# Designing a minibinder for a MarR family regulator

The target is a MarR family transcriptional regulator from Planctomycetia, or possibly one domain of it. The site is a set of helices whose hydrophobic side chains are flanked by charged ones, and the binder is a three-helix, 63-residue protein.

Target sequence: MNKATFDEDSFMKIFGIADKIRQTVLHTSTSKKNIALFESMTHRQHKAMLAVLLLMEENPEGTNLKTLAERMSMTVPATSVLVESMVQNNIFLRVTSPRDRRAVCIKLSDFGMSNIENMRKRMNDYVRNLYLDVTDEDKAAFCKVINQLHEKLFPNPNHI

Starting binder: SVREILEFLESLDPEERKKVSALFIVAAAFASYEAKENGDEKNYKEASRMLLTLIVLEPDEED

A model of the two together, with the target as the first chain:
């Protein structure tokens, strides 16, 4: 078997693969001009939806505007506008904190959770098809490379 | 873990972050596929969550 060489064409292939996965999962076109007319969520709305999901894993009661803004790397006013749009399209709920009636929490609605599950389903189907014809030998080699990179980036493997 | 990887990516400048996150997307996609095929539900959930996070929370050119 000839030895594979990692070159600059390999980097361009990696970028292309990652971009194609992202486009397929998010149903993102190169133009988003008419998304509202066809009721597709924007990329920023997908980001906010997932950020709230992850924050709710830490605090099931929901998150607040400041924490979400920090997670999104956005200003609080811009985040407030985004949250309001997500409440109006029924992805987010604003609820009163059970511990502090003056505190408002932001959390995912049932519709928002369903939207995330649909994205996960599209992602899983695409990924399965992407790797279907890769040989077991090549999969094992890929796993070995990934493990080596992980050990380099996270040099305390015996913690796990 | 997802948290450790996100913290590492945030430590990189934007150009390096794009390059490294593309590698992580490909790796997480493979990990998700492998875990699913092996019936490894725990690792499947973790890899799937990592992949979705990388796809959605990373900056892209359309912003």
């Amino acid at each position: 078997m000839n030895k594979a060489t990692f070159d600059e064409d390999s980097f361009m292939k990696i970028f292309g693969i990652a971009d194609k996965i992202r486009q397929t999962v998010l149903h993102t076109s190169t133009s988003k001009k008419n998304i509202a007319l066809f009721e597709s969520m924007t990329h920023r709305q997908h980001k906010a939806m997932l950020a709230v999901l992850l924050l709710m894993e830490e605090n099931p009661e929901g998150t607040n505007l400041k924490t979400l803004a920090e997670r999104m790397s956005m200003t609080v006013p811009a985040t407030s506008v985004l949250v309001e749009s997500m409440v109006q399209n029924n992805i987010f709920l604003r609820v009163t904190s059970p511990r502090d009636r003056r505190a408002v929490c932001i959390k995912l609605s049932d519709f928002g959770m369903s939207n995330i599950e649909n994205m996960r389903k599209r992602m899983n189907d695409y990924v399965r098809n992407l790797y279907l014809d890769v040989t077991d030998e090549d999969k094992a080699a890929f796993c070995k490379v990934i493990n080596q990179l992980h050990e380099k980036l996270f040099p305390n493997p015996n913690h796990i | 873990s997802v948290r450790e990887i996100l913290e590492f990516l945030e430590s990189l400048d934007p150009e390096e972050r794009k390059k490294v996150s593309a590698l992580f997307i490909v790796a997480a996609a493979f990990a998700s596929y492998e875990a699913k095929e092996n019936g490894d539900e725990k690792n499947y959930k973790e890899a799937s969550r990592m992949l979705l996070t990388l796809i959605v929370l990373e900056p892209d050119e359309e912003d």

Every structure and binding effect here is computed, not measured. Each round mutates the current lead, the best binder so far, and is judged against it.

## The second helix and its neighbors

Round 1. Binder Ala29 rests against target Val127. Suppose we introduce A29S: what happens to binding?

Result: It is predicted to improve, and this becomes the current lead. Serine keeps the Val127 contact and adds a hydrogen bond to target Tyr131, probably gaining a polar partner at little cost in space.

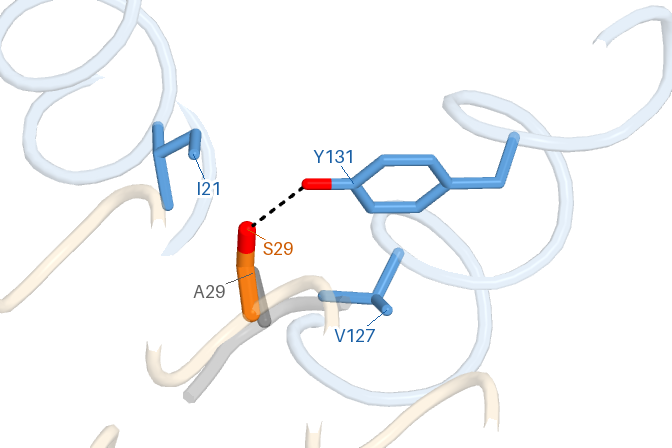
A29S beside target Val127 and Tyr131, with the old side chain gray, the new one orange and target residues blue. Only one of the repeated predictions is pictured each time, with dashes for its possible hydrogen bonds; the description keeps to bonds found in a majority of the models.

Round 2. Binder Leu23 touches target Ile14, while Lys19 and Glu46 have no steady partner. Is K19Y+L23N+E46K worth synthesizing for tighter binding?

Result: No, it is predicted to bind worse. Tyr19 reaches target Phe11 and Lys46 finds nothing. Asn23 still meets Ile14, where a polar amide plausibly suits the greasy surface poorly.

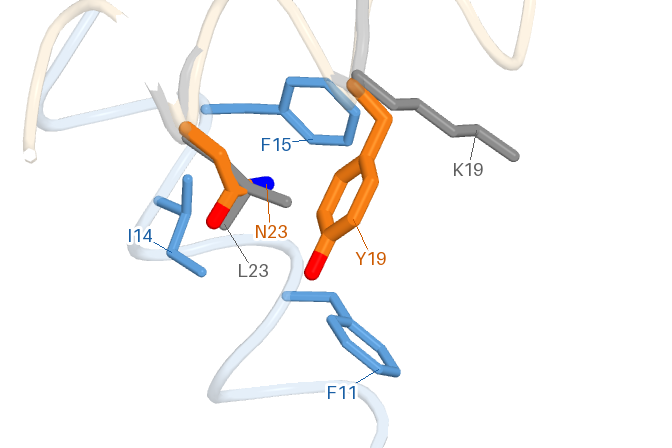
L23N and K19Y near target Phe11, Ile14 and Phe15.

Round 3. Binder Leu23 meets target Ile14, Ile25 meets Ala18 and Ile21, and Glu58 grazes Arg22, His43 and Lys47. How does L23W+I25V+E58N affect affinity?

Result: No discernible effect is predicted, so the lead stands. Trp23 adds target Phe6 and Phe11, Val25 keeps the same partners, and Asn58 leans on Arg22. More contacts need not mean a better design.

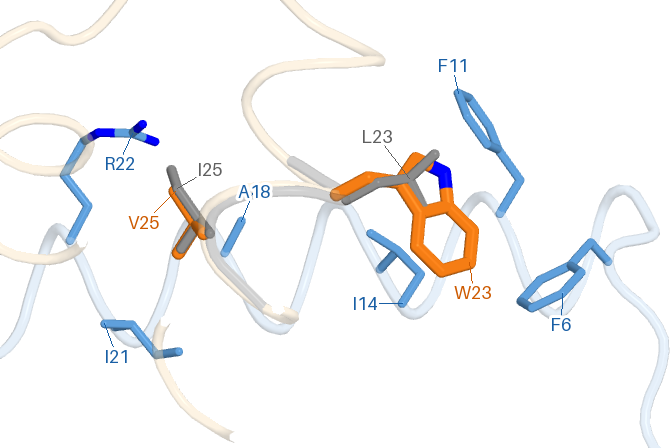
L23W and I25V with target Phe6, Phe11, Ile14, Ala18 and Ile21.

## The third helix and its surroundings

Round 4. Binder Leu51 touches target Met123, Ile55 nestles among Ile21, Arg22, Val25, Leu26 and Met123, and Glu61 is free. What happens if we introduce L51F+I55W+E61D?

Result: Predicted binding falls sharply, and the binder can no longer be placed reliably. With no contacts to read, we can only suspect that the large rings overfill a snug site.

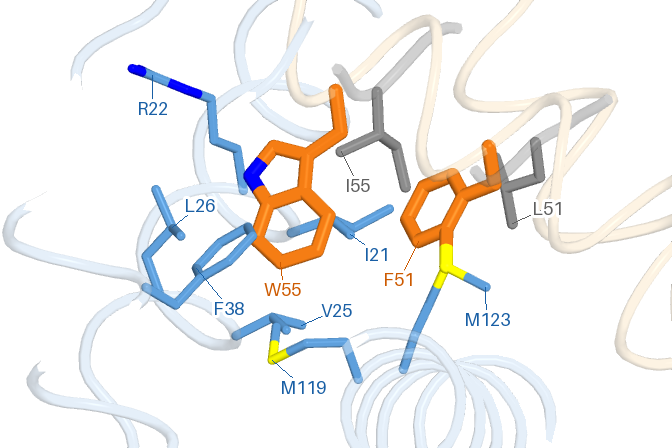
I55W and L51F with target Ile21, Val25, Leu26 and Met123.

Round 5. Binder Tyr44 hydrogen-bonds to target Asn124, Leu52 touches Arg120 and Met123, and Thr53 touches Leu50. True or false: Y44F+L52F+T53A changes binding very little?

Result: False; modelled binding improves, and all three mutations carry forward. Phe44 and Ala53 stay beside their partners, though the hydrogen bond goes. Phe52 extends to target Leu53, Ile116 and Met119, perhaps filling a hydrophobic pocket more completely. Binder Glu10 also gains a salt bridge to target Lys47.

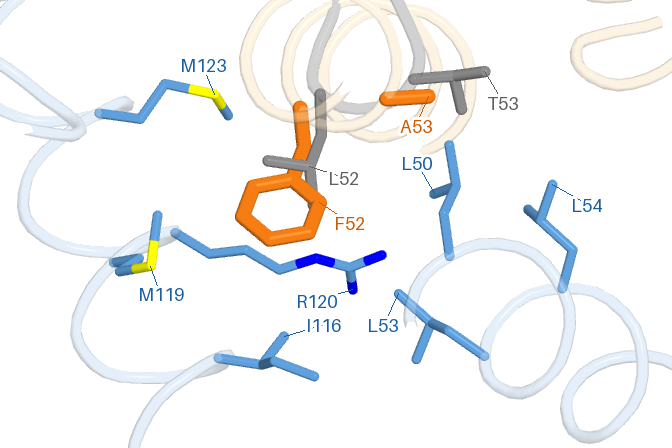
L52F and T53A with target Leu50, Leu53, Ile116, Met119 and Met123.

Round 6. Binder Arg49 forms a salt bridge with target Glu57, Leu57 lies against Lys47, and Pro59 brushes Arg22. What would R49D+L57Y+P59G do?

Result: Little change in binding is expected, and the lead is kept. Asp49 bridges to target Arg120 but sits near the like-charged Glu57, which may make an even trade. Tyr57 and Gly59 hardly engage the target.

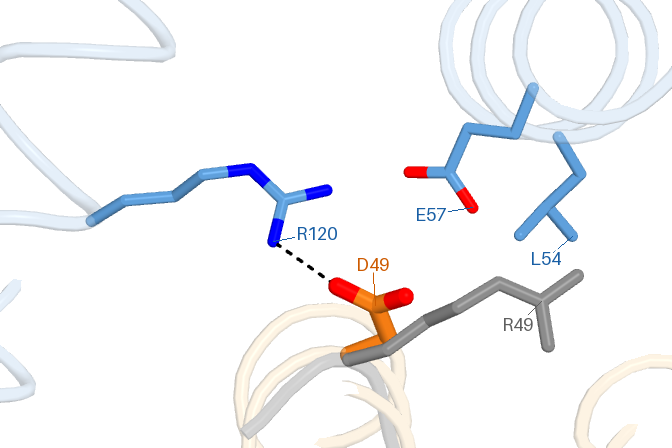
R49D with target Leu54, Glu57 and Arg120.

Round 7. Binder Phe52 occupies the pocket around target Met119, Val56 touches Met49, and Asp60 is unengaged. Is F52L+V56Y+D60M worth making?

Result: No, its predicted binding is weaker. Tyr56 reaches target Leu26, His46, Leu50 and Met119, and Met60 finds Phe15 and Arg22. But Leu52 gives up Leu53, Ile116 and Met119, and the bridge to Lys47 disappears, losses that may outweigh the gains.

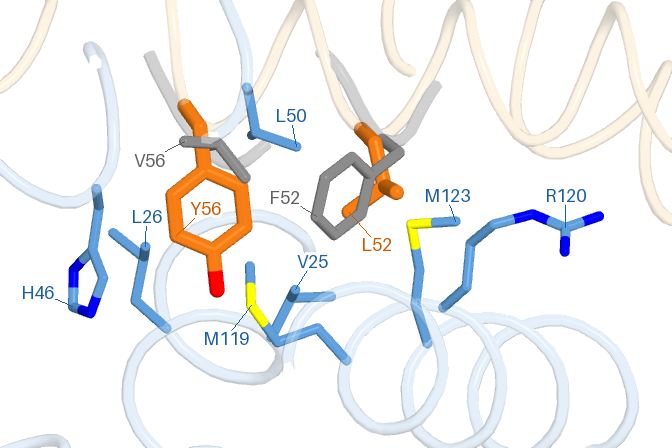
V56Y and F52L with target Leu26, His46, Leu50, Met119 and Met123.

## The charged rim and the start of the tail

Round 8. Binder Glu34 touches target Cys143, Lys36 lacks a steady partner, and Val56 touches Met49. How does E34L+K36E+V56I affect affinity?

Result: Predicted affinity increases, giving a new lead. Leu34 keeps the Cys143 contact, Ile56 meets target His46, and Glu36 forms a salt bridge with Arg128. Binder Glu37 also pairs with target Lys139, despite nearby Asp136. Acids facing this basic rim plausibly help, though no mutation is tested alone.

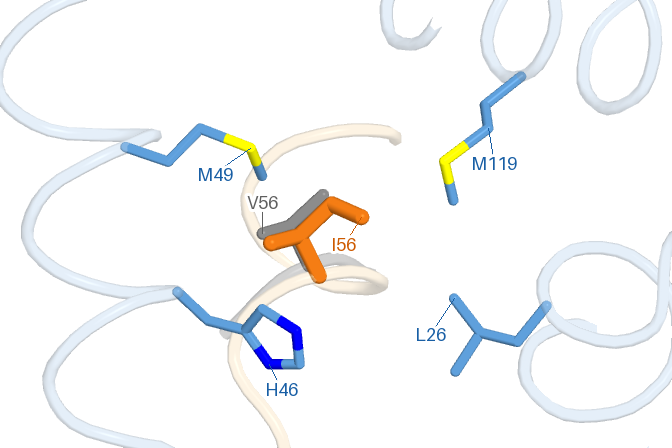
V56I with target Leu26, His46, Met49 and Met119.

Round 9. Binder Arg49 pairs with target Glu57, Leu57 touches Lys47 and Leu50, and Glu58 touches Arg22 and makes a backbone hydrogen bond with His43. What happens with R49D+L57H+E58M?

Result: Computed binding increases, and this takes the lead. Asp49 again bridges to target Arg120, His57 takes over the backbone bond with His43, and Met58 lies across Phe15 and Arg22. Since R49D also appears in an unchanged result, its companions may matter more, perhaps through methionine covering the aromatic ring.

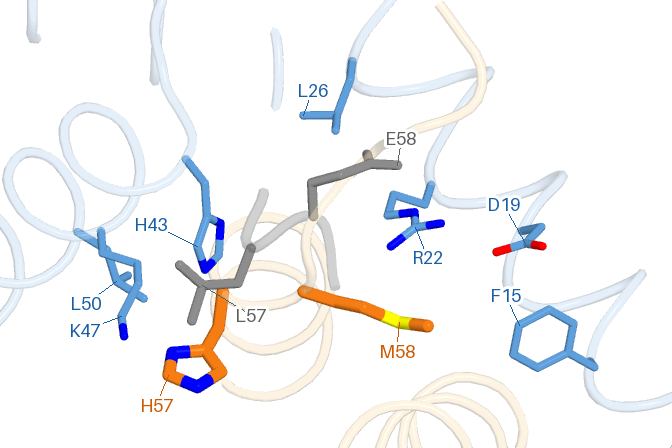
E58M and L57H with target Phe15, Arg22, His43 and Lys47.

Round 10. Binder Tyr33 lies on target Arg128, Tyr131 and Lys139, hydrogen-bonding to the lysine; His57 bonds with His43, and Pro59 skims Arg22 and His43. True or false: Y33F+H57F+P59G changes binding very little?

Result: True, by prediction, so the lead stays. Phe33 loses the hydrogen bond and Arg128, and binder Met58 loses its contacts. In possible compensation, Phe57 keeps the backbone bond and adds target Lys47, while Gly59 makes a backbone bond with Arg22.

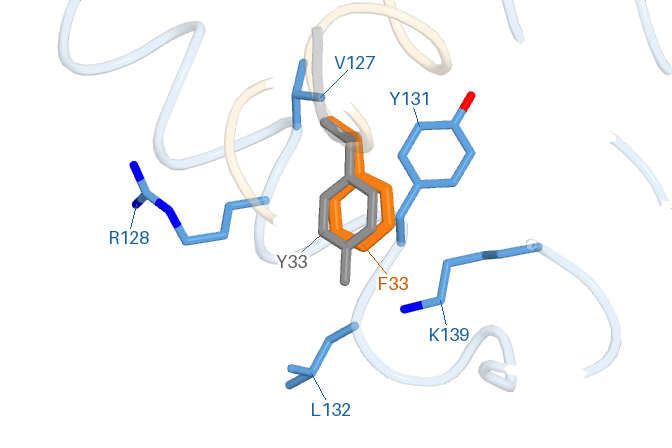
Y33F with target Arg128, Tyr131 and Lys139.

## The central hydrophobic surface and the tail

Round 11. Binder Ser29 bonds to target Tyr131, Leu51 touches Met123, and Met58 covers Phe15 and Arg22. Suppose we introduce S29A+L51N+M58F: what follows?

Result: Binding is expected to weaken, so we keep the lead. Ala29 forfeits the hydrogen bond, Asn51 puts a polar group against Met123, and Phe58 retains only Arg22. Any could contribute, and the first undoes a mutation that helped by itself.

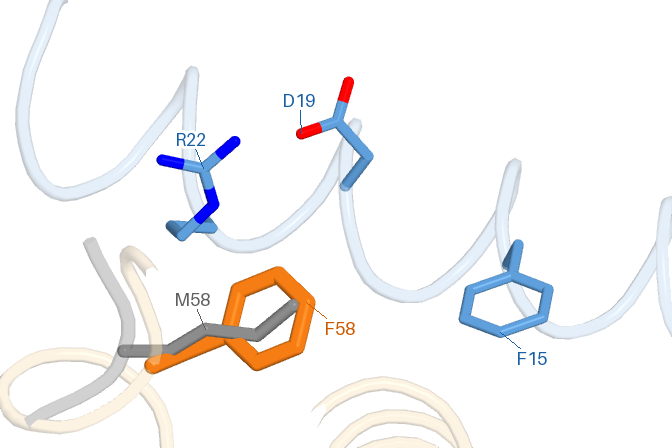
M58F with target Phe15, Asp19 and Arg22.

Round 12. Binder Leu34 now rests on target Lys139, Leu51 touches Met123, and Asp63 is free. Is L34Y+L51F+D63N worth synthesizing?

Result: No, weaker binding is expected. Tyr34 shifts to target Cys143, Phe51 adds Ile21 and Val127, and Asn63 stays free. Binder Ile55 loses target Val25 and Met58 loses Phe15, so the added bulk may unsettle neighboring packing.

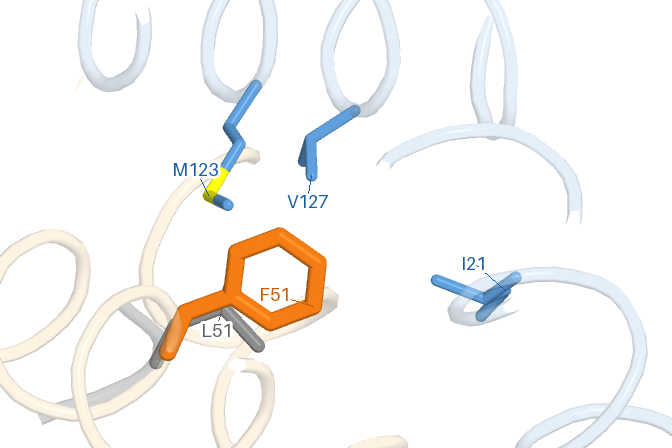
L51F with target Ile21, Met123 and Val127.

Round 13. Binder Phe52 contacts target Ile116, Met119, Arg120 and Met123. What does F52E do to affinity?

Result: Modelled affinity decreases. Glu52 gains a salt bridge to Arg120 but loses Ile116. This lone mutation suggests that an ion pair cannot repay the cost of replacing a ring with a charge in a largely hydrophobic pocket.

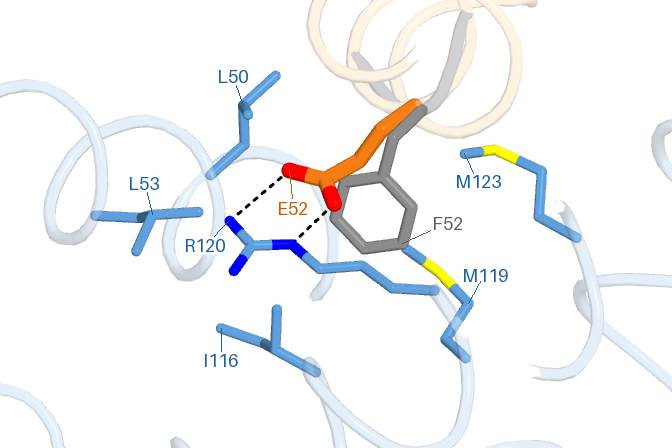
F52E with target Ile116, Met119, Arg120 and Met123.

Round 14. In the binder's tail, Asp60 grazes target Arg22, while Glu62 and Asp63 have no steady contacts. What happens with D60N+E62L+D63S?

Result: Predicted binding stays put, as does the lead. Asn60 hydrogen-bonds to Arg22 and touches His43, and Ser63 remains free. Leu62 reaches target Phe15 and Asp19 as binder Met58 leaves Phe15, so the tail may simply be exchanging contacts.

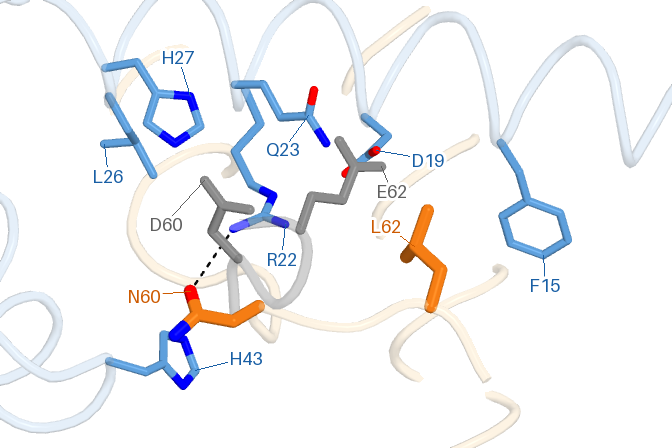
D60N and E62L with target Phe15, Asp19, Arg22 and His43.

## Across the three helices

Round 15. Binder Arg3 sits against the like-charged target Arg71, Ile25 touches Ala18, and Ala53 touches Leu50. True or false: R3Q+I25W+A53V changes binding very little?

Result: False; computed binding deteriorates greatly. Gln3 barely reaches Arg71, Val53 only grazes Leu54, and Trp25 moves to Ile21 and Val127. Contacts with target Phe11, Ile17 and Lys47 vanish elsewhere, suggesting that tryptophan wedges the helices apart.

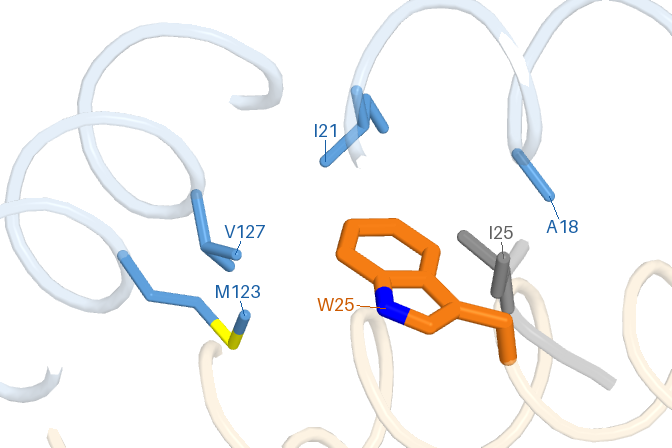
I25W with target Ala18, Ile21, Met123 and Val127.

Round 16. Binder Val2 touches target Leu54, Ile25 touches Ala18, and Phe30 lies on Tyr131, Lys139 and Phe142, with a backbone bond to Tyr131. What would V2W+I25Y+F30N do?

Result: Binding is predicted to weaken drastically, and no trustworthy complex emerges. Crowding at position 25 and loss of the ring at 30 are both plausible causes, but we cannot separate them from V2W.

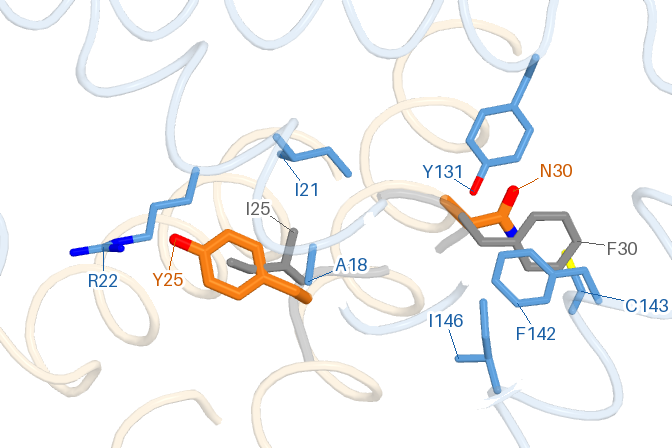
F30N and I25Y with target Ala18, Ile21, Tyr131 and Phe142.

Round 17. Binder Phe52 sits by target Ile116 and Met119, Ile55 is enclosed by Ile21, Val25 and their neighbors, and Glu62 is free. Is F52Y+I55K+E62D worth making?

Result: No, it is predicted to bind worse. Tyr52 leaves Ile116 and Arg120 for a broad patch, hydrogen-bonding to target His46. Lys55 bonds to the backbone of Arg22 and Val25 but loses Ile21 and Met123, and Asp62 stays free. Placing a charge in this greasy niche is a likely cost.

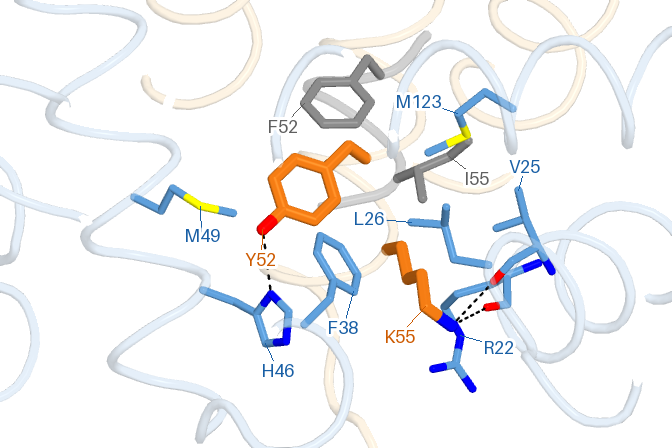
F52Y and I55K with target Arg22, Val25, Leu26, His46 and Met123.

Round 18. Binder Leu34 touches target Lys139, Glu36 pairs with Arg128, and Asp63 is unengaged. How does L34Y+E36I+D63N affect affinity?

Result: Predicted affinity decreases. Tyr34 moves to Cys143, Ile36 and Asn63 have no steady partner, and the salt bridges to target Arg128 and Lys139 both go. That loss may explain it, although L34Y and D63N also appear together in round 12.

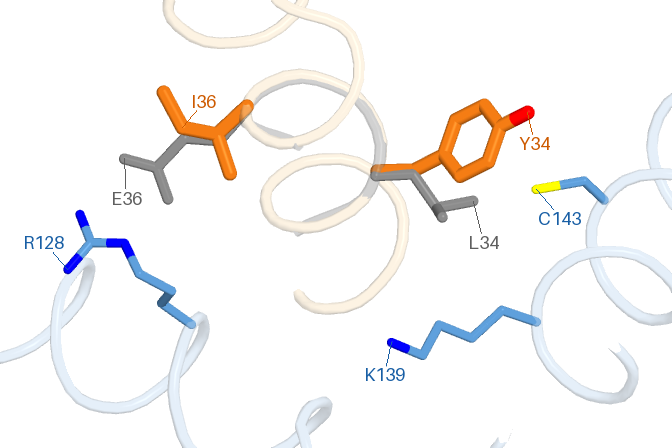
L34Y and E36I with target Arg128, Lys139 and Cys143.

## What this target wants

The best design comes from round 9 and is predicted to bind far better than the start, with a confidently modelled interface. It carries A29S+E34L+K36E+Y44F+R49D+L52F+T53A+V56I+L57H+E58M.

Final binder: SVREILEFLESLDPEERKKVSALFIVAASFASYLAEENGDEKNFKEASDMLFALIIHMPDEED

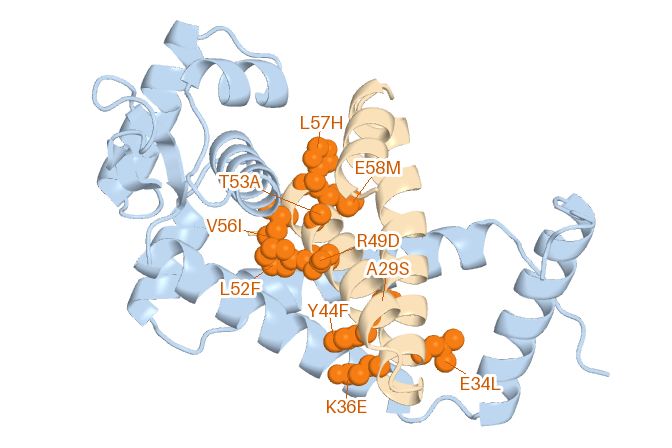
The final complex, with the target pale blue, the binder pale orange and side chains that differ from the start as orange spheres.

The predictions favor a well-fitted hydrophobic center. On the binder's third helix, that means phenylalanine at 52 against target Ile116, Met119 and Met123, with aliphatic side chains at 51, 55 and 56. Methionine at 58 covers target Phe15 and Arg22. On the second helix, they favor a hydrophobic residue at 23, a modest branched one at 25, and rings at 30 and 33 beside target Tyr131.

Polar groups fare best with a specific partner: binder Ser29 with target Tyr131, and acids at 36 and 37 with target Arg128 and Lys139. The tail beyond position 58 offers no clear gain.

The predictions discourage large rings at 25, 51 and 55, charges at 52 and 55, and polar replacements at 23, 30 and 51. Only A29S and F52E are tested singly, so the other preferences remain inferences from mutations made together.